Tuning a nanobody against the Doc toxin

The starting design is a nanobody (VHH) that sits against helices and loops of Doc, the death on curing toxin from Luteococcus. Nothing here was made or tested: structures and binding effects alike are computed predictions.

Target: MSIVLDASMALAWCLDGSWDDGIAAVLRETAEDGALVTPLWHLEVCNAFLMAERRGRITRSQATQALAKLDGLPLEQLELDPDPSDLMQLARSHGLTAYDASYVWAASVTGCPLATRDERVRAAAVAEGIALLG

Starting design: QVQLVESGGGLVQAGDSLRLSCAASGRSPIIVWEGWFRQAPGKERERVASIKVWSFGTDYADSVKGRFTISRDNAKRTLYLQMNTLKPEDTAVYYCAARDVRDNLYWGQGTQVTVSS

Computed backbone of the complex, before any changes:
């Protein structure tokens, strides 16, 4: 069974010094059954690692190794795009950016649980009746 | 399935350095934690150093802080322990360990380190 994985979860794996059970469970589920990502996921993750490197939180070598670990996971990029009007309505309803709303939309249309550490995205998922993992 | 093999132990004098290696082979699960443990005769096994594989966080026992350094070479699938300023109290069998994402724990067979005064 697949899950929809947002960038915040990948960042939790690679940048958080302390894992709770939810972070570990999402990695296990992703490794076993794969996960779905949006077209922007890789850019978001790359940008976050570059910012962490520039701020001295991780080294260049650590950023490279983190990306290699993520590349080893069975991720599948969603082929479908939301209707822009529907995406904007979803974003407005929950005070989200369009990018954050796209993860909620992806979970809604696939029927998959959403794995996210972003509190606003989690709240939107609950309001939309979307199951959360992590 | 994953096998861990330590090397680099031996007999040295107090003040010397040693570097231990732990080579992983075989089909590997997703590893989330690796570490070094040691056991002196008549003592319980104790954690010496550990690394969180995904986030790179390291932790050390108080008795070795500043003298020992844990590191990994992901491409070689090898965990290292650099041990500087060795003391007779560091004499023990040193074991490497790994924990996978399913919480299974894997151990090597151990390598003897003996530090004479």
């Amino acid at each position: 069974m697949s899950i929809v994985l947002d960038a915040s979860m990948a960042l939790a794996w690679c940048l958080d010094g302390s894992w709770d059970d939810g972070i570990a469970a999402v990695l296990r589920e992703t490794a076993e059954d794969g996960a779905l990502v949006t077209p922007l996921w890789h850019l978001e993750v790359c940008n976050a690692f570059l910012m962490a490197e520039r701020r001295g939180r991780i080294t260049r070598s650590q950023a490279t190794q983190a990306l290699a670990k993520l590349d080893g996971l069975p991720l599948e990029q969603l082929e479908l795009d939301p209707d822009p009007s529907d995406l904007m309505q979803l974003a407005r309803s929950h005070g989200l950016t369009a990018y954050d709303a796209s993860y909620v939309w992806a979970a809604s249309v696939t029927g998959c649980p959403l794995a996210t550490r972003d509190e606003r995205v989690r709240a939107a998922a609950v309001a939309e009746g979307i199951a959360l993992l992590g | 399935q994953v096998q861990l093999v330590e090397s680099g132990g031996g007999l040295v004098q107090a003040g010397d350095s040693l570097r231990l290696s732990c080579a992983a082979s075989g089909r590997s699960p997703i590893i989330v934690w690796e570490g070094w443990f040691r056991q002196a005769p008549g003592k319980e096994r104790e954690r010496v150093a550990s690394i969180k594989v995904w986030s790179f966080g390291t932790d050390y026992a108080d008795s070795v802080k500043g003298r020992f350094t844990i590191s990994r070479d992901n491409a070689k699938r090898t965990l290292y322990l650099q041990m500087n300023t060795l003391k007779p109290e560091d004499t023990a069998v040193y074991y490497c360990a790994a924990r996978d994402v399913r919480d299974n724990l894997y151990w090597g067979q151990g390598t003897q380190v003996t530090v004479s005064s």

Numbering is sequential along each chain, not by an antibody scheme. The binder's Trp54, in CDR2, nestles among the target's Trp13, Cys14, Trp19, Leu27, Lys69 and Leu73. CDR1 adds nonpolar contacts, and CDR3 reaches the target's Leu27, Arg28 and Glu32. Every replacement is in the binder and is made on the current lead, the best design so far, initially this one.

1. Phe56 lies against the target's Gln62 and Gln65, while Arg102 touches its Arg28 and forms a salt bridge with its Glu32. Would swapping the current lead for the Phe56→Leu, Arg102→Ser mutant improve our hit? Prediction: no, a setback. No reliable pose emerges. Trimming two contacts at once may cost too much, but their effects cannot be separated.

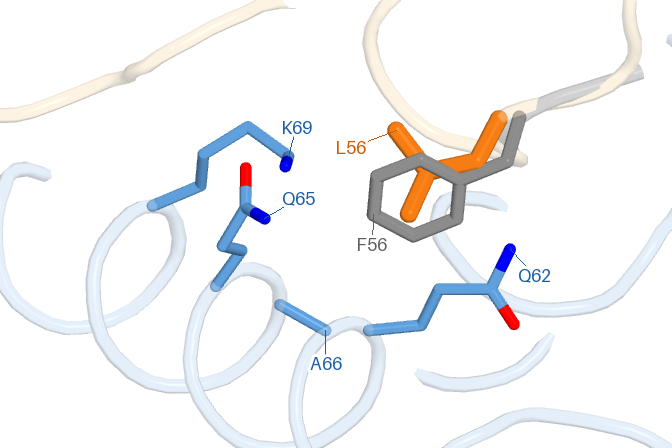
Phe56→Leu near the target's Gln62 and Gln65, with the old side chain gray, the new one orange and target residues blue. These views use one predicted model apiece and draw its polar contacts as dashes; some don't hold up in repeat predictions, and the text doesn't count them.

2. Lys52 and Ser55 hydrogen-bond to the target's backbone at Gly17 and Asp16, respectively, and Phe56 meets its Gln62 and Gln65. Is the binder improved by Lys52→Asn, Ser55→Asn and Phe56→Leu? Prediction: it appears so, and this becomes the current lead. Asn52 rests on the target's Trp19, Asn55 keeps the backbone bond while fitting closer to Asp16, and Leu56 retains Gln62. Compact amides may suit this loop, though no single replacement can be credited.

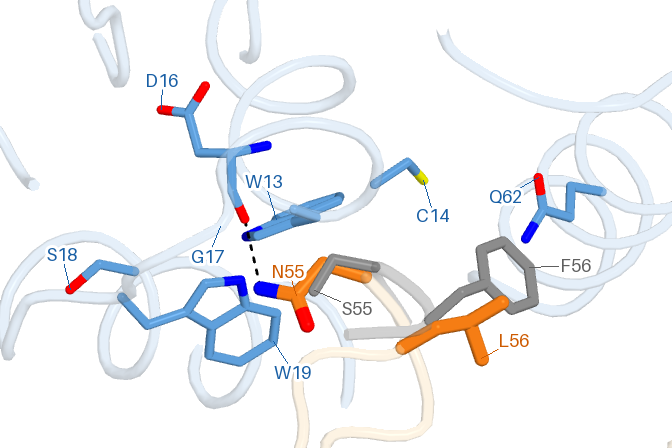
Ser55→Asn and Phe56→Leu near the target's Asp16, Gly17 and Gln62.

3. Ile30, Asn52 and Leu56 touch the target's Ala31, Trp19 and Gln62, respectively. If you tried Ile30→Val, Asn52→Tyr and Leu56→Phe, what would you anticipate? Prediction: a decline in binding. Val30 adds the target's Leu27 and Phe56 regains Gln65, but Tyr52 finds no lasting partner and Asn55 loosens against Asp16. The ring may be too bulky for position 52.

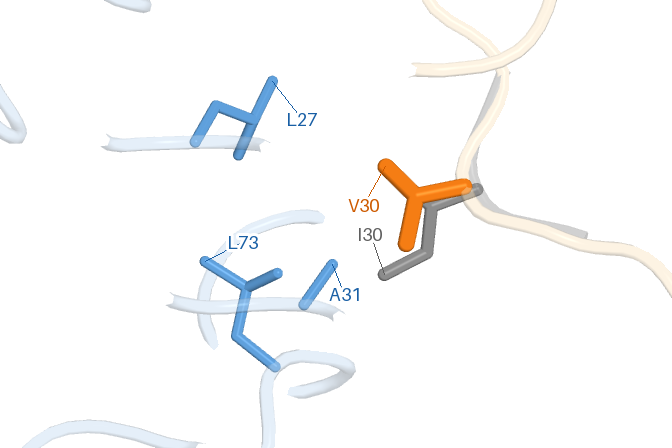
Ile30→Val with the target's Leu27, Ala31 and Leu73.

4. Gly57 has no stable contact, and Arg102 pairs with the target's Glu32. Statement: Gly57→Thr with Arg102→Ser would impair recognition. True? Prediction: not true; recognition improves, and both are carried forward. Thr57 settles against the target's Gly17, while Ser102 only grazes Arg28 and Glu32. The exposed salt bridge seems dispensable here, and threonine may support the loop contact.

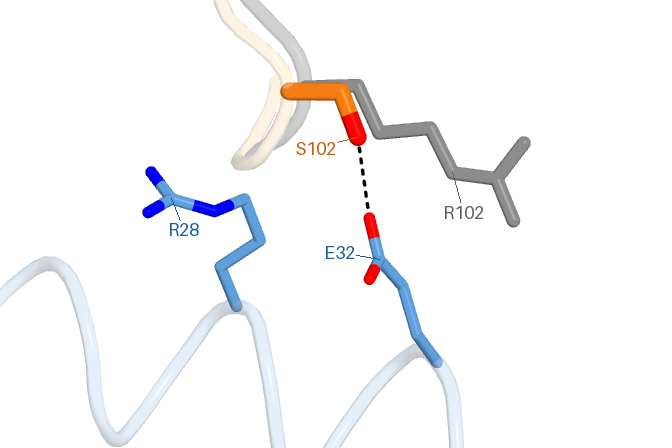
Arg102→Ser beside the target's Arg28 and Glu32.

5. Asn52 rests on the target's Trp19. Would the Asn52→Asp mutant make a better hit than the current lead? Prediction: no, a large setback. The model finds no convincing placement. Because the shape hardly changes, the likely problem is putting a negative charge against an aromatic ring, or losing the amide's hydrogen-bond donor.

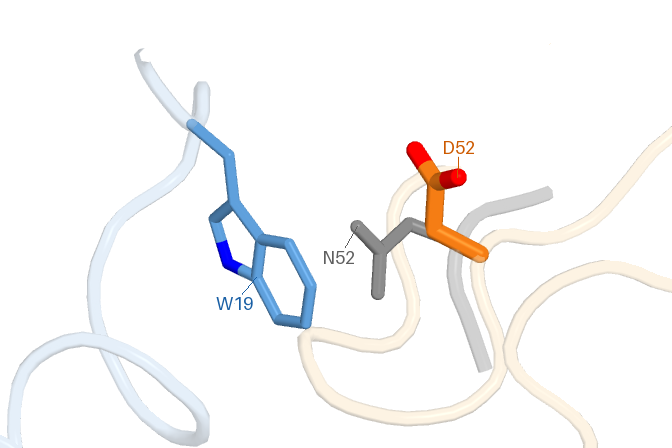
Asn52→Asp with the target's Trp19.

6. Ile30 touches the target's Ala31, Val53 its Lys69, and Val101 its Leu27 and Arg28. Is the binder improved by Ile30→Tyr, Val53→Pro and Val101→Ala? Prediction: it appears not; binding worsens. Tyr30 adds the target's Leu73 and Pro74 and bonds to the Gly72 backbone, Ala101 keeps both partners, and Pro53 nearly loses Lys69. Proline might distort the loop beside Trp54, outweighing the added contacts.

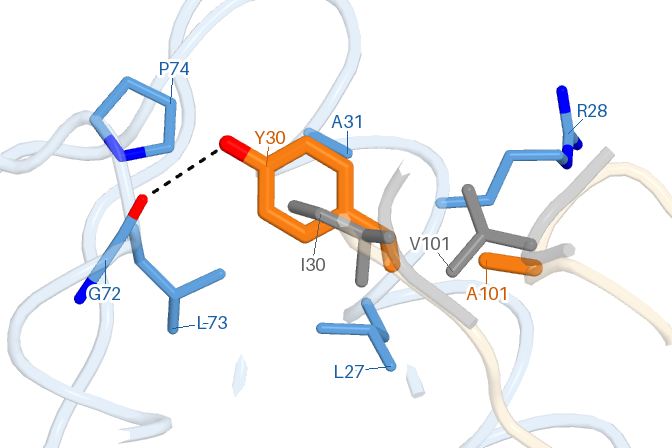
Ile30→Tyr and Val101→Ala near the target's Leu27, Arg28, Ala31 and Leu73.

7. Asn52 touches the target's Trp19, and Trp54 fills the pocket between its Trp13, Leu27 and their neighbors. What would you expect from Asn52→Phe with Trp54→Tyr? Prediction: a steep decline in binding. No trustworthy pose is found. Tyrosine may underfill the pocket, phenylalanine may crowd position 52, or both.

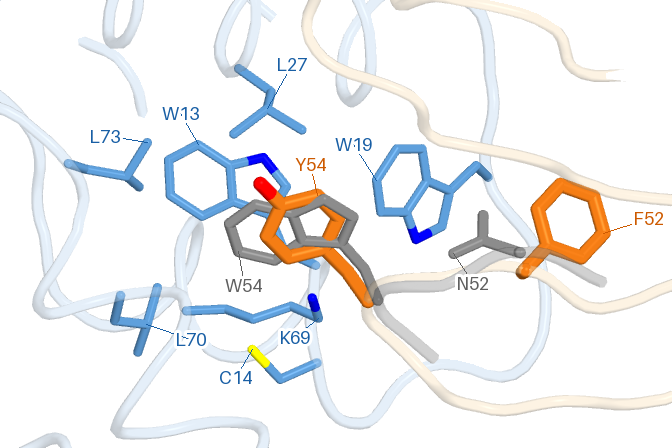
Trp54→Tyr and Asn52→Phe among the target's Trp13, Trp19, Leu27 and Leu73.

8. Val53 leans on the target's Lys69. Statement: Val53→Asn would impair recognition. True? Prediction: not true; recognition stays about level, so valine remains. Asn53 hydrogen-bonds to Lys69 through side chain and backbone, and the binder's Arg72 no longer sits near that like charge. The new bonds may merely repay the lost packing and displaced water.

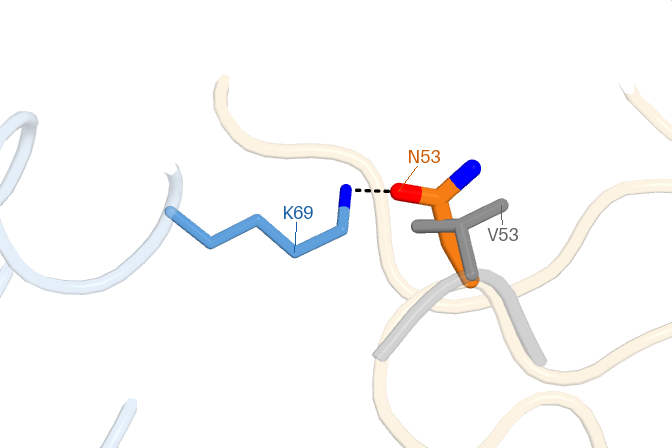
Val53→Asn beside the target's Lys69.

9. Asn55 bonds to the target's Asp16 backbone, Val101 meets its Leu27 and Arg28, and Ser102 brushes its Arg28 and Glu32. Would adopting Asn55→Asp, Val101→Gln and Ser102→Gln improve our hit? Prediction: no, a major setback. The mutant has no dependable pose. Aspartate could repel the target's Asp16, and the longer glutamines could crowd the helix.

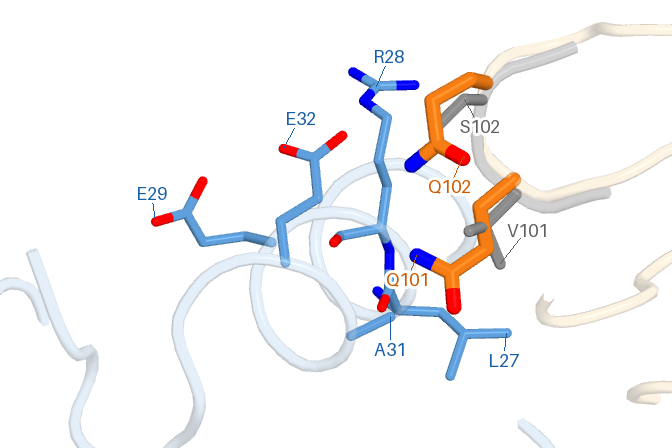
Val101→Gln and Ser102→Gln, overlaid on the earlier design's pose, near the target's Leu27, Arg28 and Glu32.

10. Val101 lies against the target's Leu27 and Arg28. Is the binder improved by Val101→Ala alone? Prediction: it appears so, making this the current lead. Ala101 keeps only Leu27, but Ile30 gains the target's Leu73 and Trp54 its Leu70. A smaller side chain probably lets the binder seat more snugly, which also suggests that mutant 6 suffered from its other replacements.

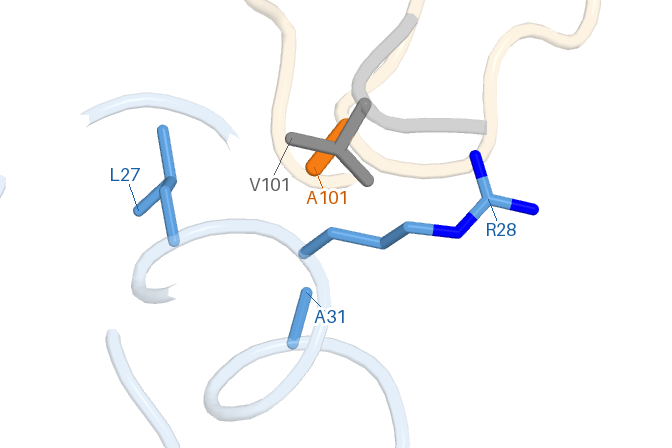
Val101→Ala with the target's Leu27, Arg28 and Ala31.

11. Ile30 now touches the target's Leu27, Ala31 and Leu73, and Asn55 bonds to its Asp16 backbone. If you tried Ile30→Asn and Asn55→Gly, what would you anticipate? Prediction: a sharp decline in binding. The binder shifts, Asn30 disengages, and Gly55 bonds to the target's Cys14 and Gln62 instead. Although the binder's Trp33 gains contacts, Trp54 loses the target's Trp19 and Leu70. Both original side chains may help hold the pose.

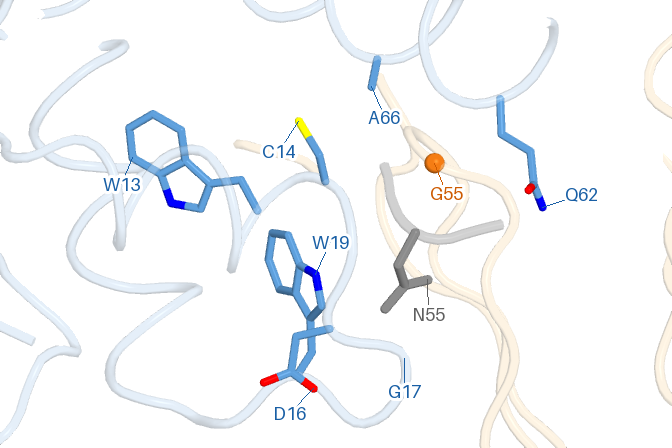
Asn55→Gly near the target's Cys14, Asp16 and Gln62.

12. Asn55 bonds to the target's Asp16 backbone, Thr57 touches its Gly17, and Ser102 now hydrogen-bonds to its Glu32. Statement: Asn55→Ser, Thr57→Gly and Ser102→Arg would impair recognition. True? Prediction: true, and severely. Ser55 bonds to Gly17 instead, Gly57 hardly reaches it, and Arg102 touches Glu32 without a salt bridge. These starting residues seem to grip the loop and helix less well.

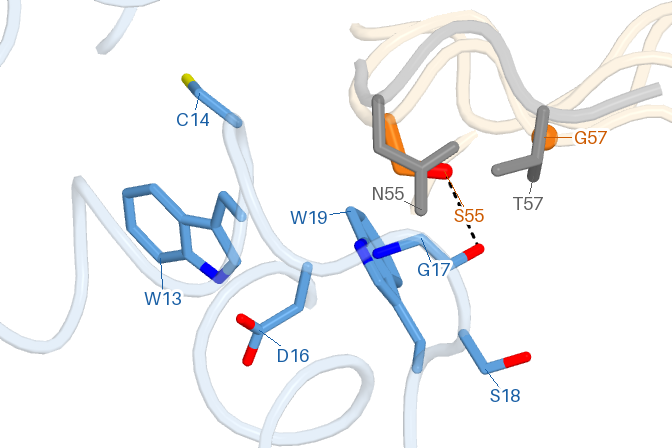
Asn55→Ser and Thr57→Gly near the target's Asp16 and Gly17.

13. Val32 and Asn52 both touch the target's Trp19, and Ser102 bonds to its Glu32. Would switching to Val32→Leu, Asn52→Ile and Ser102→Leu improve our hit? Prediction: no, a large setback. No credible pose results. Extra hydrophobic bulk may crowd Trp19, and leucine's side chain cannot hydrogen-bond to Glu32.

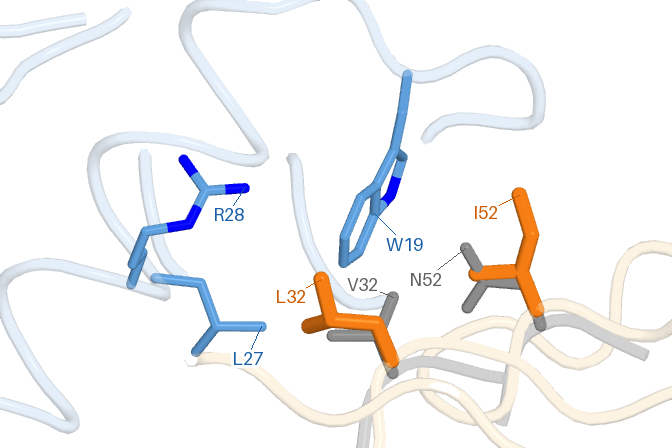
Val32→Leu and Asn52→Ile near the target's Trp19 and Leu27.

14. Ile30 meets the target's Leu27, Ala31 and Leu73, and Val53 its Lys69. Is the binder improved by Ile30→Val and Val53→Thr? Prediction: it appears not; little changes, and the current lead stays. Val30 keeps the same partners, while Thr53 and the binder's Ile31 backbone hydrogen-bond to Lys69. As in mutant 8, polar bonds to this lysine seem to bring no net gain.

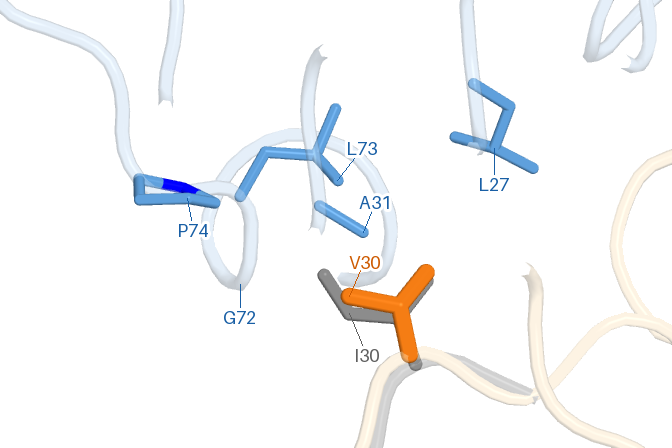
Ile30→Val with the target's Leu27, Ala31 and Leu73.

15. Asn52, Leu56 and Ser102 contact the target's Trp19, Gln62 and Glu32, respectively. What would you expect from Asn52→Lys, Leu56→Phe and Ser102→Arg? Prediction: a steep decline in binding. Phe56 adds the target's Gln65, but Lys52 has no steady partner and Arg102 forms no salt bridge. Val32 also loses the target's Trp19, and Thr57 its Gly17, suggesting that longer side chains push that loop away.

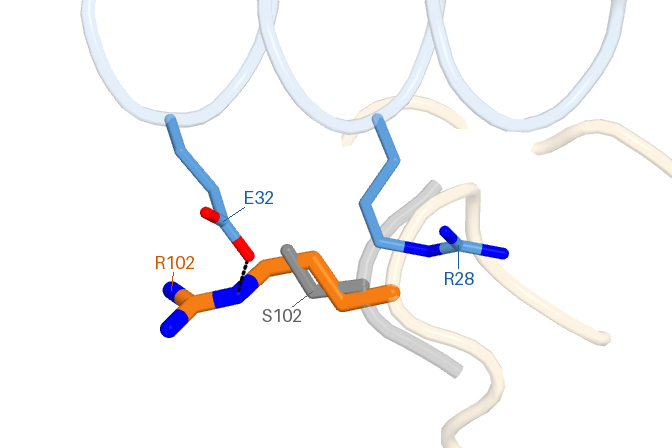
Ser102→Arg beside the target's Arg28 and Glu32.

16. Thr57 touches the target's Gly17, Ser102 bonds to its Glu32, and Asp103 skims its Arg28. Statement: Thr57→Val, Ser102→Gly and Asp103→Phe would impair recognition. True? Prediction: true, recognition weakens. Val57 keeps Gly17 and Phe103 lies against Arg28, but Gly102 loses the Glu32 bond. The added packing apparently fails to repay the lost polar groups.

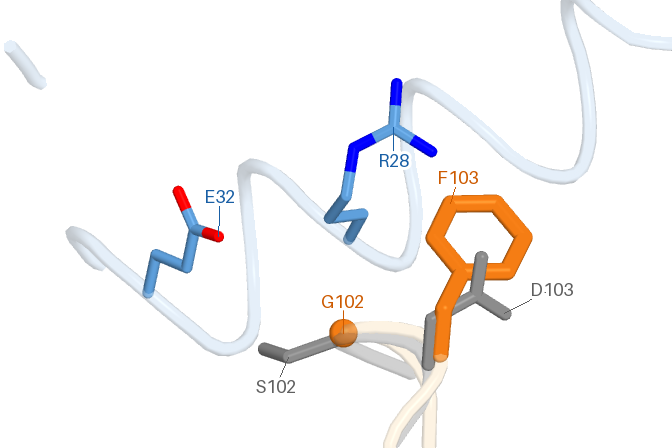
Ser102→Gly and Asp103→Phe near the target's Arg28 and Glu32.

17. Trp54 occupies the target's largely nonpolar pocket, and Ala101 touches its Leu27. Would the Trp54→Glu, Ala101→Gly mutant make a better hit? Prediction: no, a major setback. The model cannot place it reliably. Exchanging the central ring for a charge is the likeliest cause, though glycine also removes a contacting methyl group.

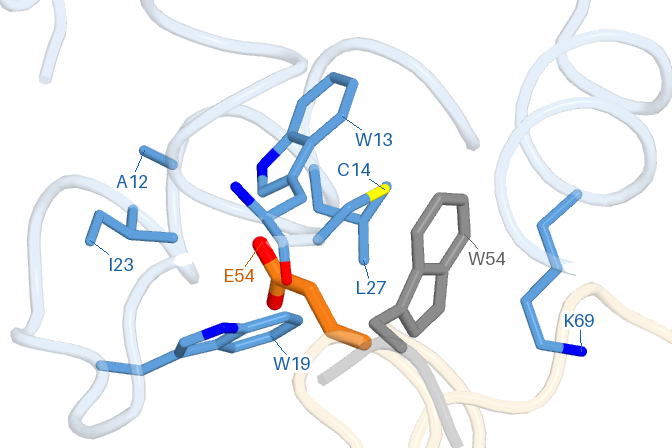
Trp54→Glu, overlaid on the earlier design's pose, among the target's Trp13, Cys14, Trp19 and Leu27.

The best design overall is mutant 10, carrying Lys52→Asn, Ser55→Asn, Phe56→Leu, Gly57→Thr, Val101→Ala and Arg102→Ser. It is predicted to bind far better than the start, with moderate confidence in its interface.

Final design: QVQLVESGGGLVQAGDSLRLSCAASGRSPIIVWEGWFRQAPGKERERVASINVWNLTTDYADSVKGRFTISRDNAKRTLYLQMNTLKPEDTAVYYCAARDASDNLYWGQGTQVTVSS

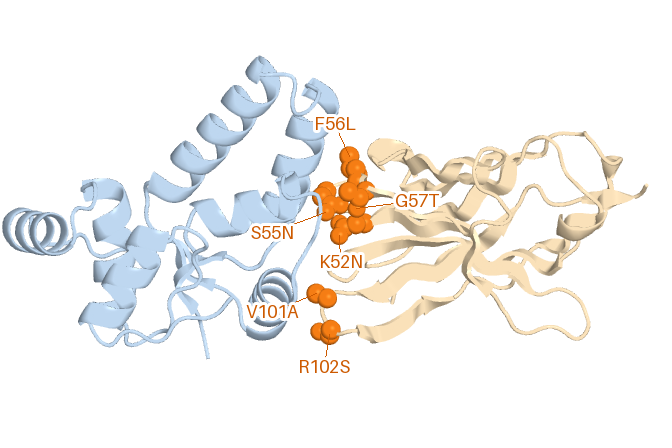
The final complex, with the target pale blue, the binder pale orange and side chains that differ from the start as orange spheres.

For this target, the predictions favor one large aromatic anchor surrounded by compact side chains. The binder's Trp54 fills the central pocket, supported by isoleucine or valine at 30 against the target's Leu27, Ala31 and Leu73. Val32 and the neutral Asn52 flank the target's Trp19, Asn55 and Thr57 hold the loop at its Asp16 and Gly17, and Leu56 meets its Gln62. Position 53 tolerates valine, asparagine or threonine. In CDR3, the predictions favor alanine at 101 beside the target's Leu27, and serine at 102 for its Glu32.

They argue against charge or bulk at 52, replacing Trp54, a polar residue at 30, proline at 53, an acid at 55 and long side chains at 101 and 102. Of these warnings, only aspartate at 52 rests on a lone replacement; the others are inferred from combinations.